The target is a cupin domain-containing protein, from a family known for its β-barrel fold. Its binding site lay mostly in loops, with a few strand residues, and combined nonpolar patches with acidic side chains.

Target sequence: MQRESSDLPLARRVIVGLNDSSASTVIADDRNLPSTRLPNGIVLQELWQQRTIPAEPDDRPEPEWTLGPAAPMQGAVVRILTVPAAKGGEPARPDLHTDPSLHVITMLDGELDFVLQDGDVTLGFGDSIVLRGTMHDLRNLQPRPATFVYTSFPLVEGGLKDH

Starting binder, a 66-residue minibinder: SDEERDDRKFDIFFKSLIRYFPGFTEEEEAEVKRIARKFFDENKGLPDQELYNAMFEVILEFYEER

Backbone model:
Amino acid sequence: MQRESSDLPLARRVIVGLNDSSASTVIADDRNLPSTRLPNGIVLQELWQQRTIPAEPDDRPEPEWTLGPAAPMQGAVVRILTVPAAKGGEPARPDLHTDPSLHVITMLDGELDFVLQDGDVTLGFGDSIVLRGTMHDLRNLQPRPATFVYTSFPLVEGGLKDH
Amino acid sequence: SDEERDDRKFDIFFKSLIRYFPGFTEEEEAEVKRIARKFFDENKGLPDQELYNAMFEVILEFYEER
Repeated sequence: MQRESSDLPLARRVIVGLNDSSASTVIADDRNLPSTRLPNGIVLQELWQQRTIPAEPDDRPEPEWTLGPAAPMQGAVVRILTVPAAKGGEPARPDLHTDPSLHVITMLDGELDFVLQDGDVTLGFGDSIVLRGTMHDLRNLQPRPATFVYTSFPLVEGGLKDH
Repeated sequence: SDEERDDRKFDIFFKSLIRYFPGFTEEEEAEVKRIARKFFDENKGLPDQELYNAMFEVILEFYEER
């Protein structure tokens, strides 16, 4: 019997709303979040997708319209991202990039190397990084997966100049 | 200008997506970029989120057939 992969975290999401008596209650309790597996092995799990800011009170996640790695063009997204374990041998070369999003990232498991133009930052459990449209890449240099939660907001277009 | 905005948007979308596809040769990446740009230009009436998601599928289809 081949061993199944079980390295991905089980993310539980509890959504609170109102019952028929307008009392706070659990309206969803999900243990199998919508997910996307990318060709390079990265897995995204959708926690929340906010269509507008300020939020409409009756918004709820509609992960089907944002499936895949896309950053939001309005509102915000909250996702769990798992980077697969490093393969043996030489580390992948960094591919620095930017996008017009503010990302707030907090590590949930493992370690990641966040590559910047002027150095690297290694983050582990509980550490956070904020990226505000700057050049960056991330690498997992460890022999086990690394997982983080992130929230992304669009940055105002036209606020990015040639960098 | 609208053209400069389109060029920047395409570049952001494509660079964001191509990172997820290991193993393209230089020739293959150039070809899929031309295909993706044509698709982008022909479909820019779509909402940006739908356009981005559809571009992912275009690149994925090329990747799986190479």

All structures here were modeled, and every binding outcome is a prediction drawn from those models rather than a measurement.

The starting binder used mainly its first and third helices. Its Tyr20 and Phe56 lay against target Leu38 and Pro69, its Phe13 and Asp48 met target Met73, and its Arg19 hydrogen-bonded to target His97.

## Mutant 1

Mutating tyrosine 20 to glutamine and tyrosine 52 to methionine lowered computed binding relative to the starting design. Gln20 kept the backbone hydrogen bond to target Asn40 and the contact with Pro69, but no longer reached Leu38. Met52 still touched target Ala70 and added Met73. Poorer cover of nonpolar Leu38 may explain the decline, although either mutation could have contributed.

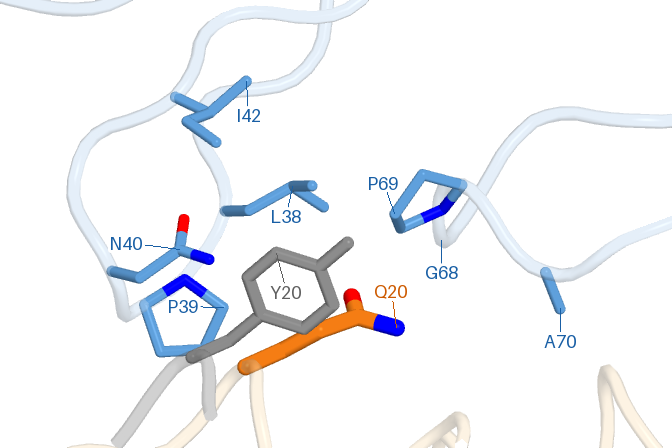
Tyrosine 20 to glutamine near target Leu38, Asn40 and Pro69, with the old side chain gray, the new one orange and target residues blue. The close-ups each come from a single predicted structure, whose polar contacts are dashed; a bond that most other predictions lack is treated as absent in the text.

## Mutant 2

With glutamine 49 to glutamate and phenylalanine 56 to lysine, the binder came out far behind in the prediction. No reliable bound arrangement emerged. Gln49 had only grazed the target loop around Pro72, whereas Phe56 had rested on Leu38 and Pro69. Bringing a charge to that nonpolar patch was plausibly costly.

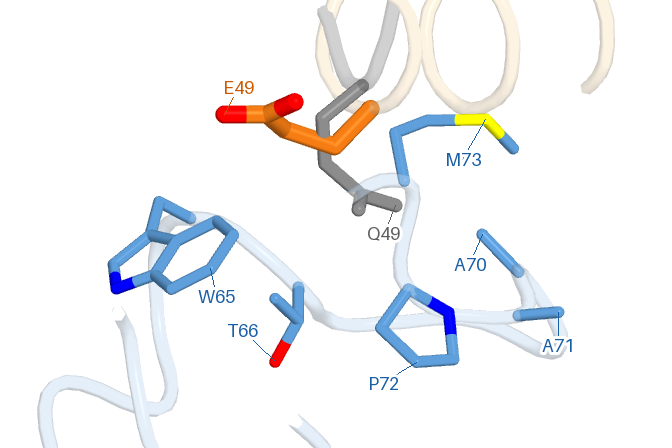
Glutamine 49 to glutamate near target Ala71, Pro72 and Met73, with the mutant laid onto the earlier pose.

## Mutant 3

Phenylalanine 13 to arginine, together with phenylalanine 56 to leucine, raised computed binding. Arg13 preserved the contact with target Met73. Leu56 stayed on target Pro69 and exchanged Leu38 for Leu67, keeping the patch hydrophobic with a smaller side chain. Elsewhere, binder Lys15 gained a salt bridge to target Asp95 and contact with His97, and binder Ser16 met target Asp99. Both mutations were carried forward in the new running best.

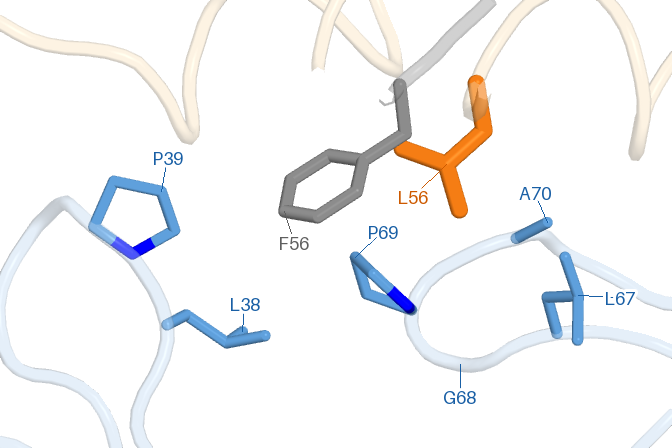
Phenylalanine 56 to leucine beside target Leu38, Leu67 and Pro69.

## Mutant 4

Lysine 15 to glutamine and aspartate 48 to serine were together expected to hurt binding. Neutral Gln15 gave up the salt bridge to target Asp95 and the contact with His97, while Ser48 stayed against target Met73. The binder's Asn53 and Glu57 also let go of target Leu67. The broken charge pair was a likely cause.

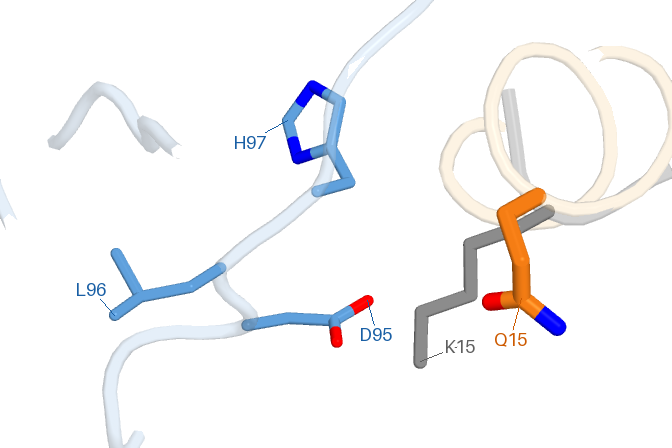
Lysine 15 to glutamine beside target Asp95 and His97.

## Mutant 5

Computed binding went down when isoleucine 12 to arginine was paired with lysine 15 to glutamine. Ile12 had sat against target Thr98 and Asp99, but the arginine merely brushed Thr98, Glu157 and Gly158. Gln15 again made no lasting contact, and binder Arg5 lost its salt bridge to target Glu157.

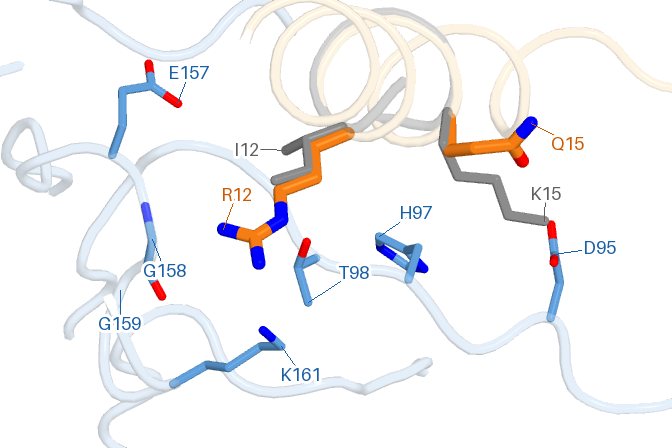
Isoleucine 12 to arginine and lysine 15 to glutamine near target Asp95, His97, Thr98 and Glu157.

## Mutant 6

The combination of lysine 15 to glutamine and isoleucine 59 to methionine fell behind the running best in the prediction. Neither side chain at position 59 steadily touched the target, so the loss of the binder's link to Asp95 and His97 was the more direct explanation. A neutral amide cannot replace lysine's attraction to a carboxylate.

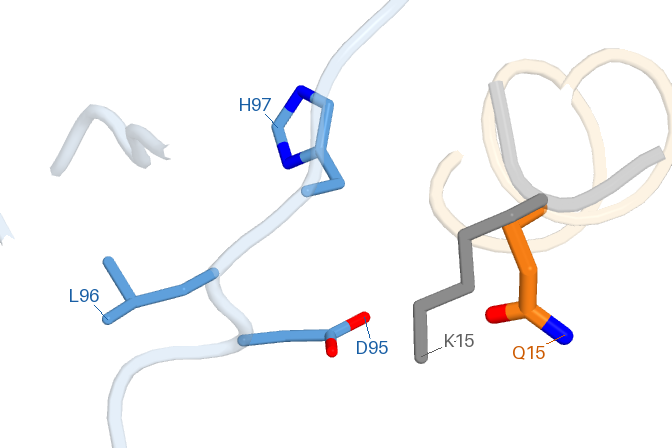
Lysine 15 to glutamine next to target Asp95, Leu96 and His97.

## Mutant 7

Leucine 17 to phenylalanine plus tyrosine 20 to glutamine sent computed binding sharply down. The model could not place this binder with confidence. In the running best, Leu17 touched target Ala70, and Tyr20 spanned Leu38, Ile42 and Pro69. Removing that ring while enlarging a neighbor may have spoiled the fit.

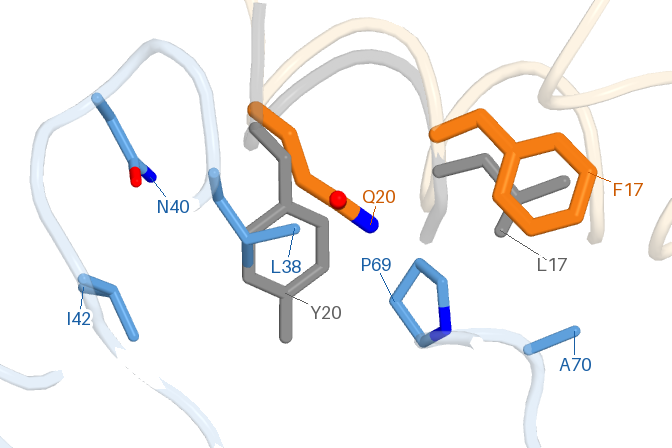
Tyrosine 20 to glutamine and leucine 17 to phenylalanine near target Leu38, Ile42, Pro69 and Ala70.

## Mutant 8

A mutant carrying isoleucine 12 to arginine and isoleucine 59 to methionine came out behind in the prediction. Arg12 left target Thr98 and Asp99 for Pro100 and a salt bridge to Glu157, while Met59 made no stable target contact. Binder Arg5 lost its own bridge to Glu157, so the new charge pair appeared only to replace an old one.

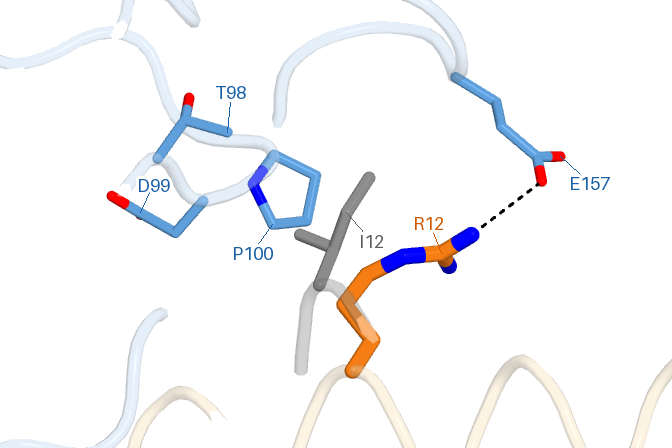
Isoleucine 12 to arginine among target Thr98, Asp99, Pro100 and Glu157.

## Mutant 9

Returning arginine 13 to phenylalanine, with glutamine 49 to glutamate, left computed binding about level. Phe13 did not hold the contact with target Met73. Glu49 retained Pro72 and a hydrogen bond to the Met73 backbone, but dropped glutamine's bonds to Thr66 and Ala71. The contacts did not explain this tolerance. The result hinted that Leu56 mattered more than Arg13 in mutant 3, and that Lys56 was the main liability in mutant 2.

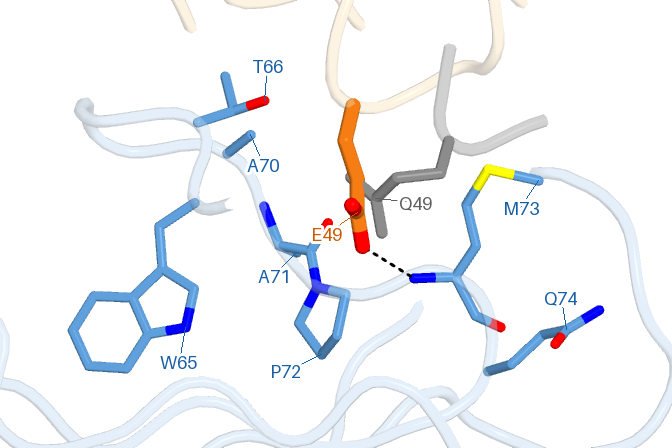
Glutamine 49 to glutamate beside target Thr66, Ala71, Pro72 and Met73.

## Mutant 10

Isoleucine 12 to lysine and tyrosine 20 to aspartate were expected to hurt binding severely. The complex had no dependable pose. Ile12 had contacted target Thr98 and Asp99, but position 20 was the stronger suspect, since a short, charged aspartate is a poor substitute for a ring lying across Leu38, Ile42 and Pro69.

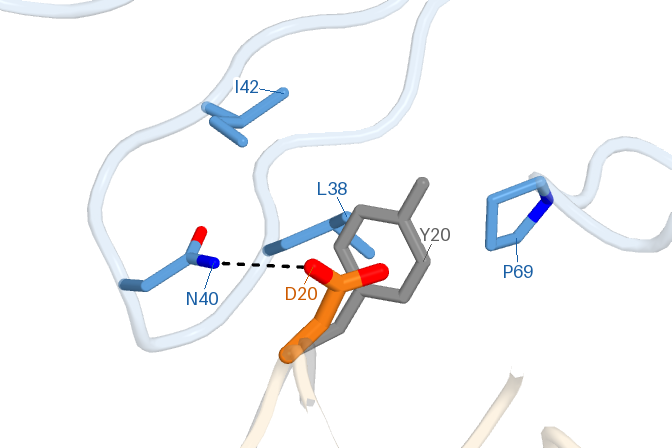
Tyrosine 20 to aspartate near target Leu38, Asn40, Ile42 and Pro69.

## Mutant 11

Pairing glutamine 49 to glutamate with leucine 56 to histidine produced a large drop in computed binding. Again the binder's placement was uncertain. Because Glu49 had been tolerated in mutant 9, suspicion fell on the polar histidine, which replaced a leucine nestled against target Leu67 and Pro69.

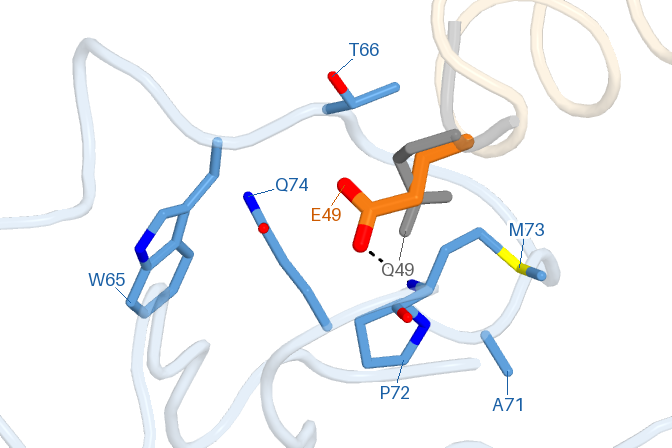
Glutamine 49 to glutamate near target Trp65, Thr66, Pro72 and Met73.

## Mutant 12

Computed binding declined with serine 16 to arginine and glutamine 49 to tryptophan. Arg16 added a salt bridge to target Asp99, but binder Lys15 lost its bridge to Asp95, which binder Arg19 took over. Trp49 leaned on Thr66, Pro72 and the target's own Gln49 without reproducing the hydrogen bonds to Thr66, Ala71 and Met73. The added bulk and charge seemingly rearranged the interface without improving it.

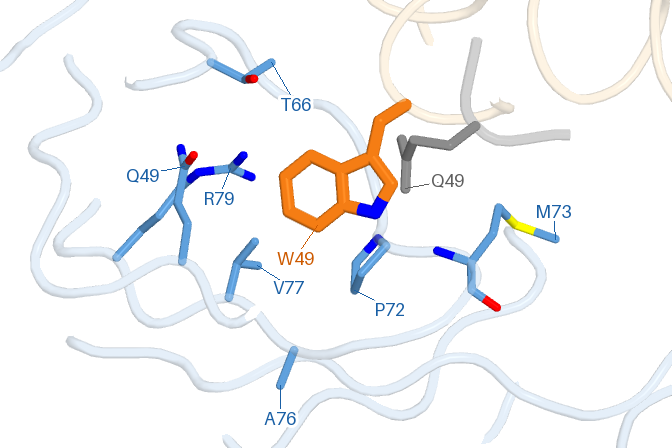
Binder glutamine 49 to tryptophan near target Gln49, Thr66, Pro72 and Met73.

## Mutant 13

Lysine 9 to valine, combined with tyrosine 20 to serine, put the design far behind in the prediction. Val9 lost the lysine's contact with target Glu157, although binder Arg8 formed a salt bridge there. Ser20 kept target Leu38 and the backbone bond to Asn40 but lost Ile42 and Pro69. Serine was probably too small to cover the patch.

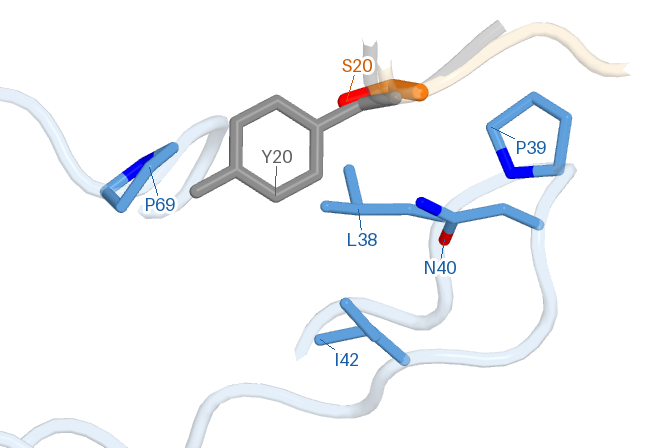
Tyrosine 20 to serine beside target Leu38, Asn40, Ile42 and Pro69.

## Mutant 14

Tyrosine 20 to leucine and leucine 56 to isoleucine reduced computed binding. Leu20 held target Asn40 and Pro69 but missed Leu38 and Ile42, and Ile56 traded target Leu67 and Pro69 for Ala70. Both replacements were hydrophobic, suggesting that reach and shape also mattered here.

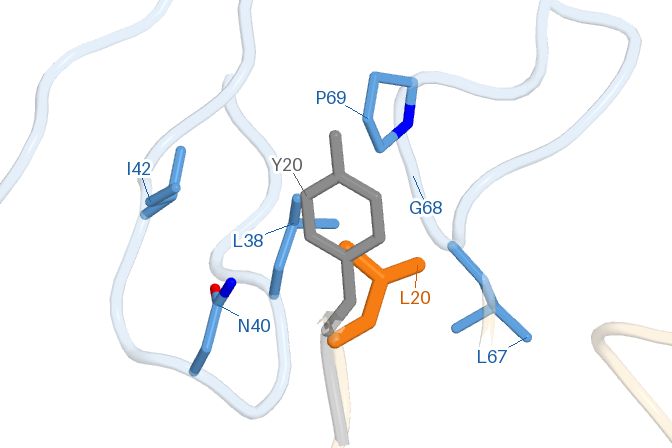
Tyrosine 20 to leucine near target Leu38, Ile42 and Pro69.

## Mutant 15

Isoleucine 12 to arginine with aspartate 48 to serine brought a large rise in computed binding. The binder shifted its pose. Arg12 lay along target Thr98 and Met135 and formed a backbone-to-backbone hydrogen bond with Thr98. Ser48 left target Met73 and hydrogen-bonded to Glu157, which an aspartate would tend to repel. Binder Lys9 replaced Arg5 as the salt-bridge partner of Glu157, and binder Arg13 moved from Met73 to Thr98 and Asp99.

Each mutation had appeared earlier in mutants that fell behind, so the gain may have required both, or their earlier partners may have masked a benefit. Both were carried forward in the new running best.

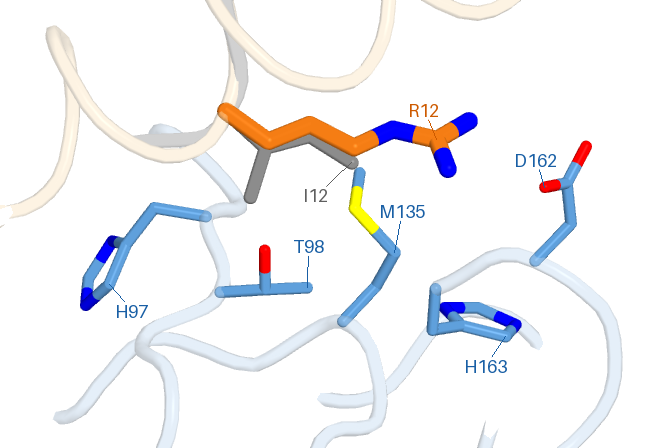
Isoleucine 12 to arginine near target His97, Thr98 and Met135, with the old binder laid onto the new pose.

## Mutant 16

Arginine 5 to glutamate and lysine 9 to aspartate were expected to hurt binding greatly. Arg5 had only skimmed target Asp162, but Lys9 had paired with Glu157, and neither replacement kept a steady contact. Binder Arg13 turned to Glu157, and the hydrogen bonds from Arg12 and Arg13 to target Thr98 disappeared. Negative charges facing this acidic loop probably disturbed the helix's seating.

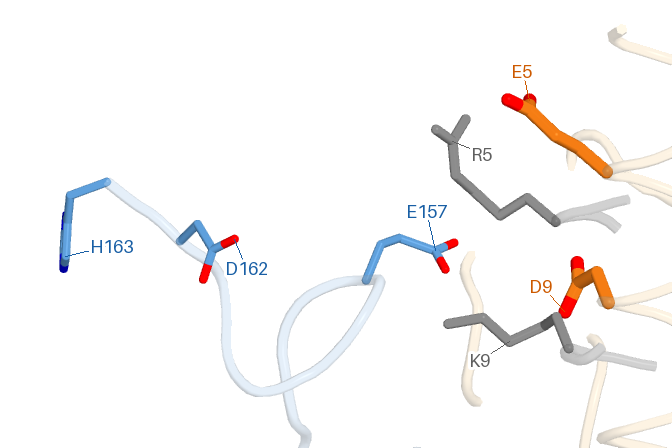
Lysine 9 to aspartate and arginine 5 to glutamate near target Glu157, Asp162 and His163.

Mutant 15 remained the best design overall, far ahead of the start in the prediction and with a confidently modeled interface. It carried Arg12, Arg13, Ser48 and Leu56.

Final sequence: SDEERDDRKFDRRFKSLIRYFPGFTEEEEAEVKRIARKFFDENKGLPSQELYNAMLEVILEFYEER

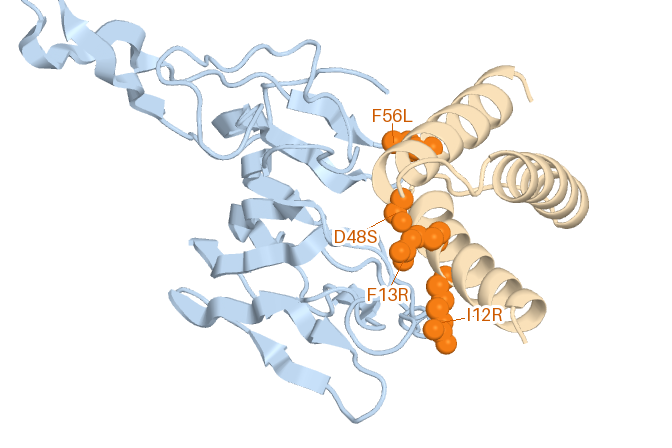
The final complex, with the target pale blue, the binder pale orange and side chains differing from the start as orange spheres.

The predictions favored broad hydrophobic cover of target Leu38, Ile42 and Pro69. Tyrosine served best at binder position 20, where every mutant with a smaller residue fell behind. Leucine suited position 56, whereas mutants with lysine or histidine there lost a dependable pose. Binder Phe21, Pro22 and Tyr63 extended the cover to target Pro39.

Toward the acidic loops, the predictions favored a positively charged first helix, with Lys9 facing target Glu157, Lys15 facing Asp95, and Arg12 and Arg13 along Thr98. On the third helix they favored small, neutral Ser48 near Glu157 when accompanied by Arg12, while Gln49 and Asn53 hydrogen-bonded to the target backbone. Although no mutation was tested alone, the predictions argued against neutralizing Lys15, placing acids at positions 5 and 9, or adding charge without regard to the pairs it displaces.